# Side-chain swaps in a minibinder against a Sulfuricurvum thioredoxin-like protein

The target is a thioredoxin-like fold domain-containing protein from unclassified Sulfuricurvum, possibly represented here by a single domain.

Target sequence: MKIILFGTGCDLCREIAKNIETAIALCGIEADFEKTSDLSRMLGYGIKSTPSVVIDDQIVSVSSALSIEDICSVINPSDTPE

Starting minibinder: SKIRETKDKIEALGLLLLQAQRDAKNMRIAALKRHLAGGHDEEDAPGPRAAIKETEDFIEDTKKMIRKKKKELAALEAAS

Every structure and outcome here is a computed prediction, not a measurement.

## 1. L15A and Q19I

On binder helix 1, L15 rests against target K48, while Q19 contacts target S49 and T50 and hydrogen-bonds to the T50 backbone. With both swaps, predicted affinity is about unchanged, and the starting design is retained.

A15 still reaches K48. I19 keeps S49, but its side chain cannot hydrogen-bond, and binder M27 loses target C10. The contacts do not explain why these losses cost so little.

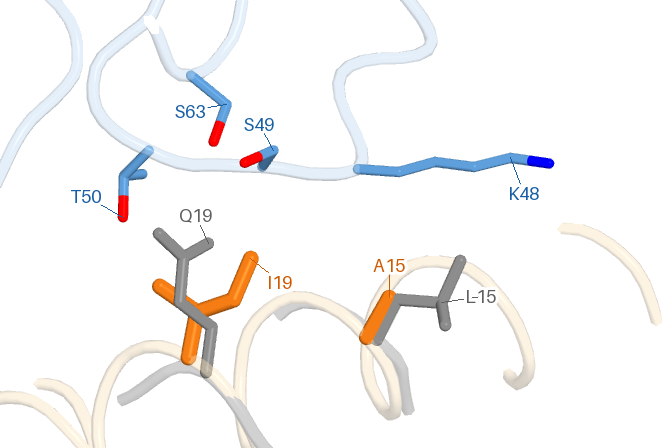
Q19I and L15A, with old side chains in gray, new ones in orange, and target K48, S49, T50 and S63 in blue. In every panel, a dashed line is a polar contact in that particular model; the description keeps to bonds found in a majority of the models.

## 2. A51N and T62I

On binder helix 2, A51 sits against target G9, and T62 grazes target L39. The candidate underperforms in silico and is dropped.

I62 makes fuller contact with L39, but N51 finds no steady partner, and binder T55 loses both target T8 and its hydrogen bond to the G9 backbone. Asparagine may be too large to sit so near this loop, though neither swap is tested alone.

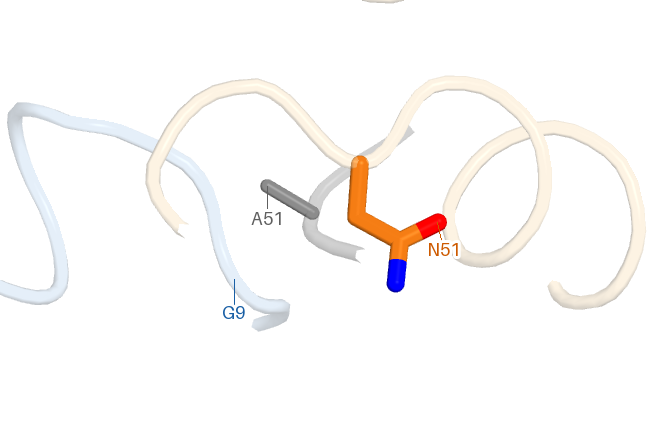
A51N beside target G9.

## 3. L13I and L15M

Binder L13 lies against target L43, and L15 against target K48. The modelled interface deteriorates, so both leucines stay.

The new residues keep those partners, but binder K9 loses L43 and binder M27 loses target C10. Isoleucine branches close to the backbone and might shift helix 1, although methionine could also contribute.

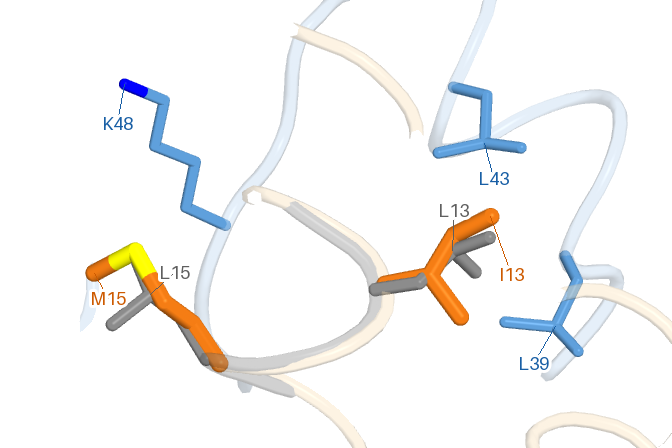
L13I and L15M with target L39, L43 and K48.

## 4. L16M and K69H

Binder L16 nestles among target M42, K48 and S49, whereas K69 only brushes target L43. This candidate is expected to be a weaker binder and is set aside.

M16 keeps M42 and K48 but trades S49 for target L39, and H69 remains marginal. Branched leucine plausibly fills this site better than the more flexible methionine.

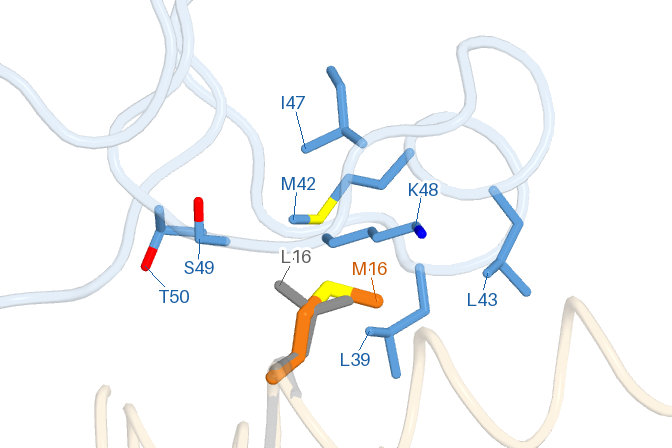
L16M among target L39, M42, K48, S49 and their neighbours.

## 5. D23H and E54Q

Binder D23 lightly touches target C10, and E54 leans on target T8. Predicted affinity falls, and neither swap is kept.

H23 just reaches target T50. Q54 hydrogen-bonds to the backbone of target G9, while binder T55 gives up that bond and exchanges its packing against T8 for a hydrogen bond. Binder M27 also loses C10. The rearranged network, or the removal of negative charge, may account for the decline.

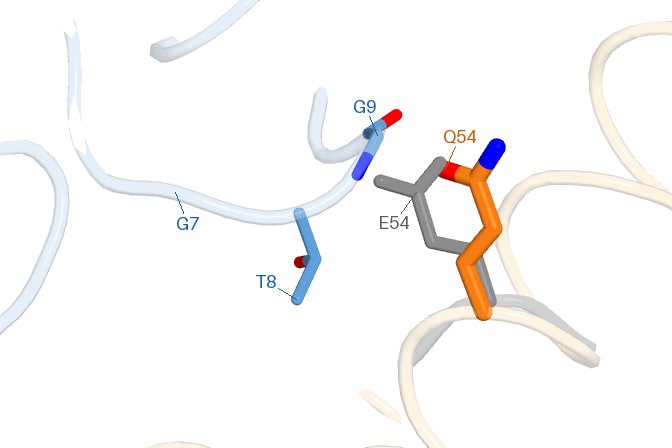
E54Q beside target G7, T8 and G9.

## 6. K9H and Q19E

Binder K9 contacts target L43. Q19 lies along target S49 and T50, hydrogen-bonded to the T50 backbone. The candidate outperforms the starting design in silico and becomes the best design so far, carrying both swaps forward.

H9 stays against L43. E19 retains the S49 contact and the backbone bond, and adds hydrogen bonds to the S49 and T50 side chains. A carboxylate is a good acceptor for such hydroxyl groups, which probably helps, although a share for H9 cannot be excluded.

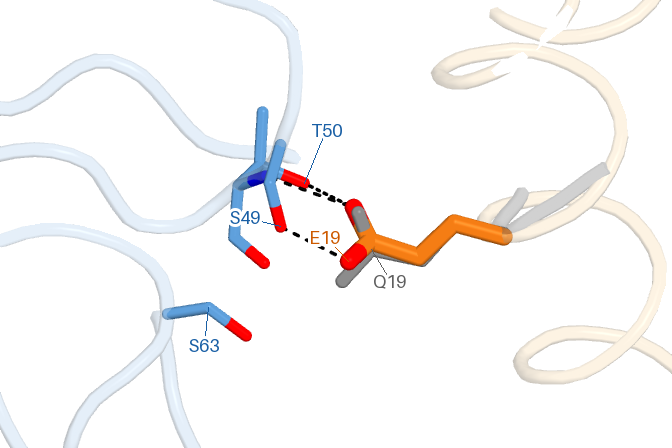
Q19E with target S49, T50 and S63.

## 7. P48A and A51G

Binder P48 has no steady target partner, and A51 meets target G9. The modelled interface improves, and both swaps join the best design so far.

A48 now skims target R14, and G51 skims G9 and R14. Such faint contacts explain little. Removing the proline ring and a methyl group may let helix 2 settle better against the target, consistent with the poorer result for the larger N51.

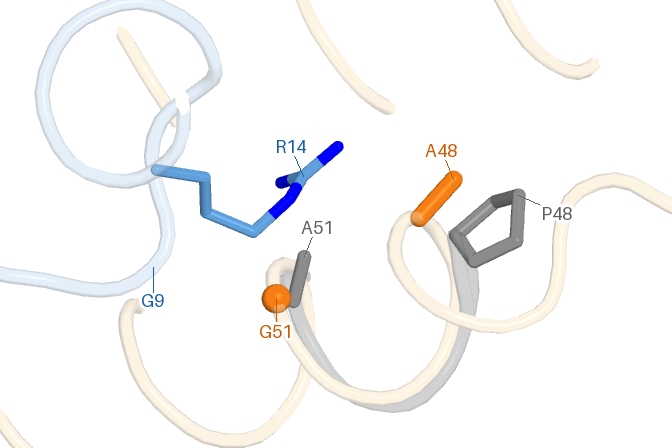
A51G and P48A with target G9 and R14.

## 8. K25R and D44V

Neither K25, on binder helix 1, nor D44, in the binder's loop, makes lasting contact with the target. Predicted affinity holds about level, and the swaps are not adopted.

R25 and V44 also stay clear of the target, which probably explains why even removing a charge matters little.

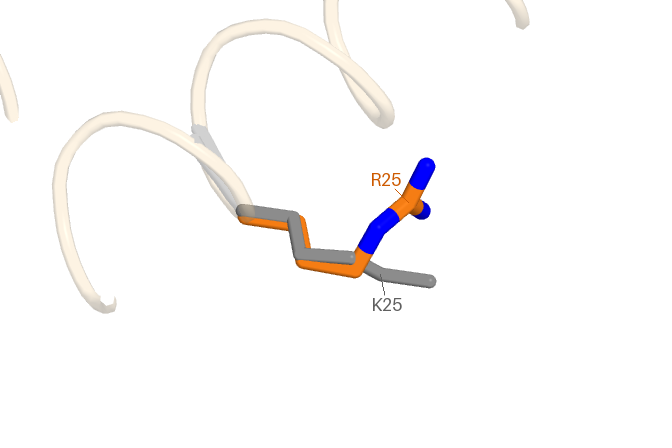
K25R, with no target residue near enough to draw.

## 9. D8R and L15M

Binder D8 has no regular target contact, while L15 rests on target K48. In silico, the candidate roughly matches the best design so far, which stays as it is.

R8 gains no partner, and M15 keeps K48. Position 15 appears tolerant, making L13I the likelier cause of the decline in candidate 3, though the background differs.

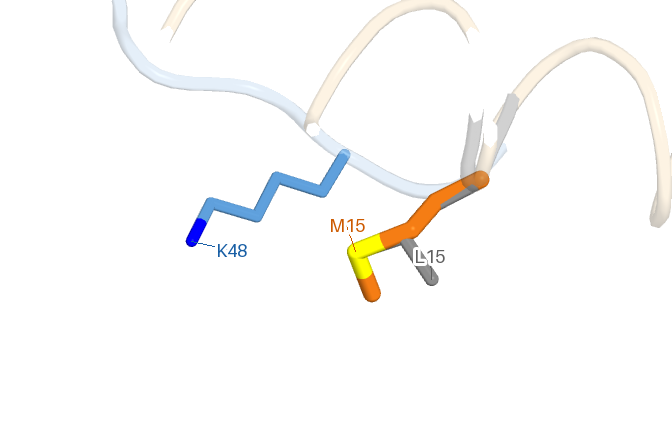
L15M beside target K48.

## 10. L13F and D23Y

Binder L13 contacts target L43, and D23 now sits against target C10. The candidate underperforms by a wide margin in silico and is discarded.

No reliable binding arrangement emerges, so its contacts cannot be read. The aromatic rings may be too bulky for this face of helix 1, but either swap could be responsible.

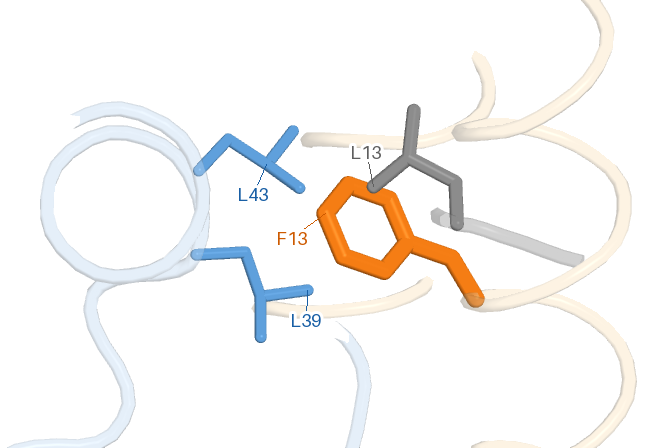
L13F with target L39 and L43.

## 11. L16K and E54D

Binder L16 fills the space by target M42, K48 and S49. E54 now lies against target T8 and G9 and forms a salt bridge with target K35. Predicted affinity falls sharply, and both swaps are rejected.

The binder can no longer be placed with confidence. Lysine would bring positive charge beside the nonpolar M42 and the like-charged K48, while the shorter aspartate might not reach K35.

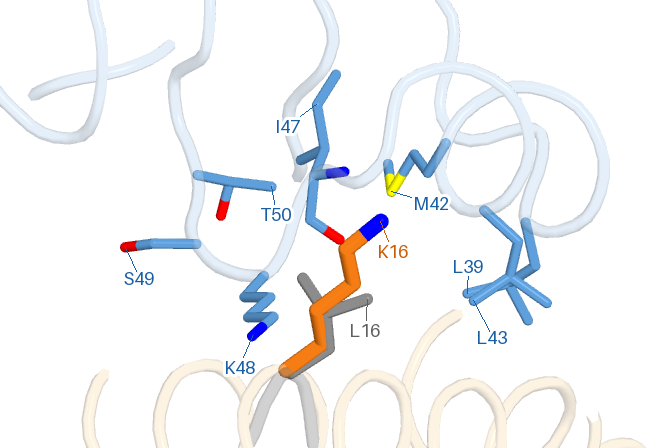
L16K, laid onto the earlier design's pose, with target residues including M42, K48 and S49.

## 12. M27I and K69G

Binder M27 spans target G9 and C10, and K69 grazes target L43. The result is expected to be a much weaker binder and is not kept.

I27 reaches only C10, and G69 has no steady contact. Isoleucine's shorter reach and glycine's tendency to destabilize helices may both matter, since the contact changes alone seem small for so large a drop.

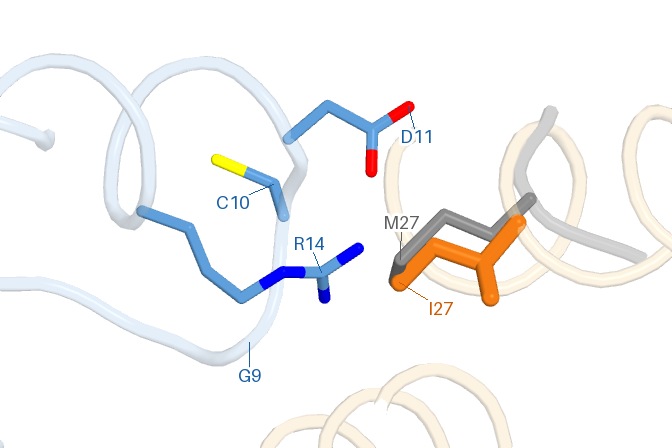
M27I with target G9, C10, D11 and R14.

## 13. A12R and T62V

Binder A12 makes glancing contact with target L43, I47 and K48, as T62 does with target L39. The modelled interface deteriorates greatly, leaving the best design so far in place.

Yet R12 hydrogen-bonds to the L43 backbone and lies against target G46 and K48. V62 engages L39, and binder E19 gains packing against target T50. These gains do not explain the outcome, though repulsion between R12 and K48 is one possibility.

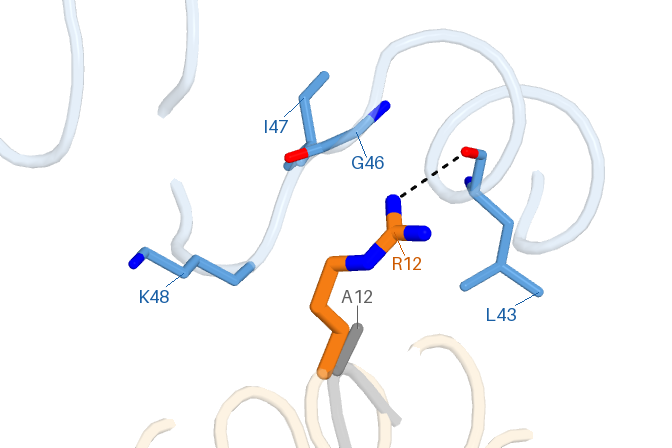
A12R with target L43, G46, I47 and K48.

## 14. L16G and D23F

Binder L16 is seated against target M42, K48 and S49, and D23 against target C10. Predicted affinity drops steeply, so neither swap carries forward.

The complex is too uncertain to assign contacts. Glycine removes a central nonpolar side chain and may loosen the helix, while phenylalanine may crowd C10. Each swap echoes an earlier loss, but neither is isolated.

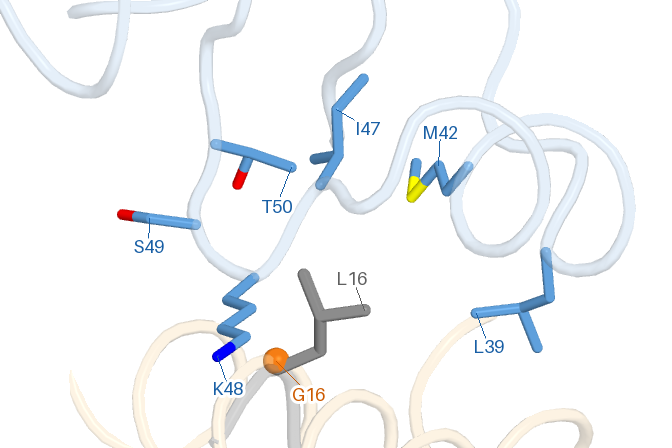
L16G, laid onto the earlier design's pose, with target residues including L39, M42, K48 and S49.

## 15. H9I and E54I

Binder H9 contacts target L43, while E54 touches target T8 and G9 and pairs with target K35. This candidate underperforms heavily in silico and is dropped.

Both isoleucines preserve the packing, but the salt bridge disappears. That charge pair is the likeliest missing ingredient, although replacing histidine may add to the cost.

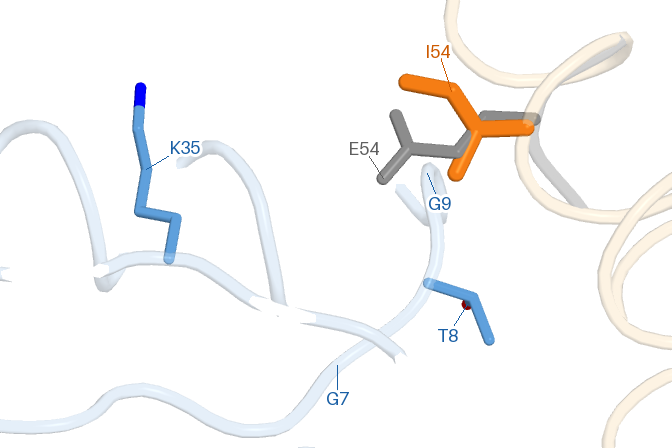
E54I with target G7, T8, G9 and K35.

## 16. H9V and D61Y

Binder H9 rests on target L43, and D61 only brushes target L39. A weaker binder is predicted, and the swaps are left behind.

V9 keeps L43, Y61 lies against L39 and hydrogen-bonds to its backbone, and binder A12 closes on target K48. The contacts offer no clear cause. As in candidate 15, a residue branched near the backbone may suit helical position 9 poorly.

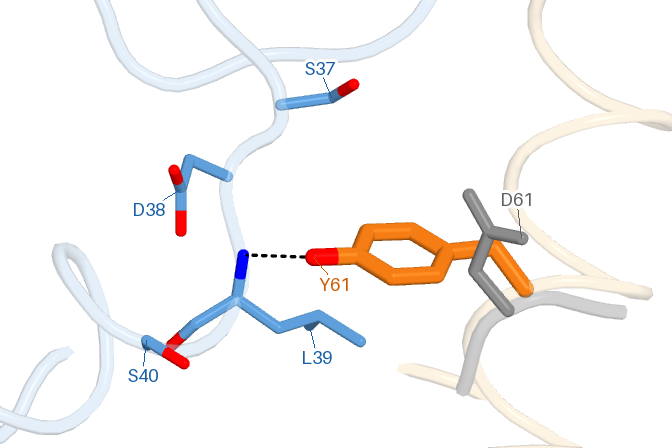
D61Y with target S37, D38, L39 and S40.

## 17. A12L and E19D

Binder A12 skims target L43, I47 and K48, while E19 hydrogen-bonds to target S49 and T50. The modelled interface deteriorates, and neither swap is adopted.

L12 presses against target L43, G46 and K48, but D19 hardly reaches S49 and T50 and loses the hydrogen bonds. Aspartate has the same charge but appears too short, though the larger residue at position 12 may also interfere.

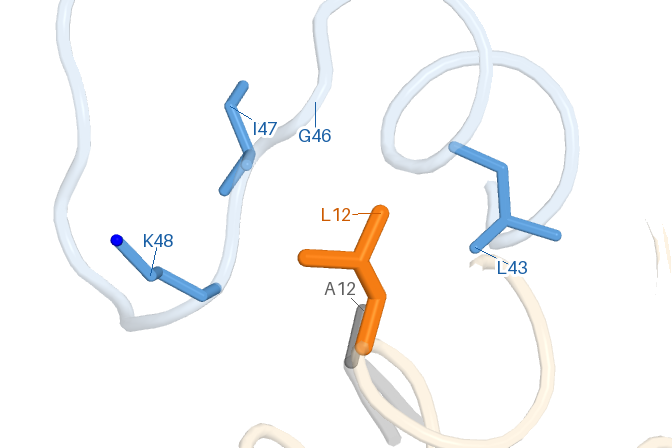
A12L with target L43, G46, I47 and K48.

## The resulting design

Candidate 7 is the overall best, combining K9H, Q19E, P48A and A51G. It outperforms the starting design in silico, and its interface is predicted with confidence.

Final sequence: SKIRETKDHIEALGLLLLEAQRDAKNMRIAALKRHLAGGHDEEDAPGARAGIKETEDFIEDTKKMIRKKKKELAALEAAS

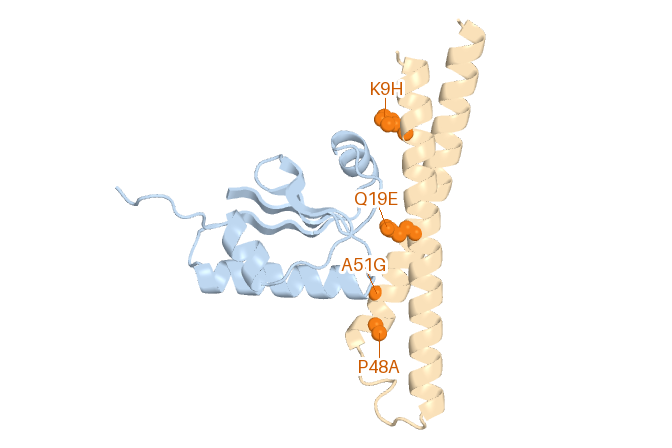
The whole final complex, with the target in pale blue, the binder in pale orange, and the side chains that differ from the start as orange spheres.

## What this target wants from a binder

The predictions favor glutamate at binder positions 19 and 54, with the reach to hydrogen-bond to target S49 and T50 and to pair with target K35, respectively. They also favor a nonpolar core: binder L16 against target M42, K48 and S49, binder F58 across target T8, S37, L39 and M42, and binder M65 on L39. Binder H9 and L13 cover target L43, while position 15 seems permissive.

Along the target's T8–C10 loop, the preferred design has a small D23, a long, flexible M27 and a hydrogen-bonding T55, with compact A48 and G51 nearby. Binder T55, F58 and M65 are never swapped, so their roles rest on modelled contacts alone.

The predictions disfavor candidates that replace binder L16, shorten either glutamate or neutralize position 54. The same holds for aromatics at 13 or 23, bulk at 12 or 51, valine or isoleucine at 9 or 62, and M27I with K69G. Because the swaps come in pairs, these preferences remain inferences about individual positions, and added contacts alone do not ensure higher predicted affinity.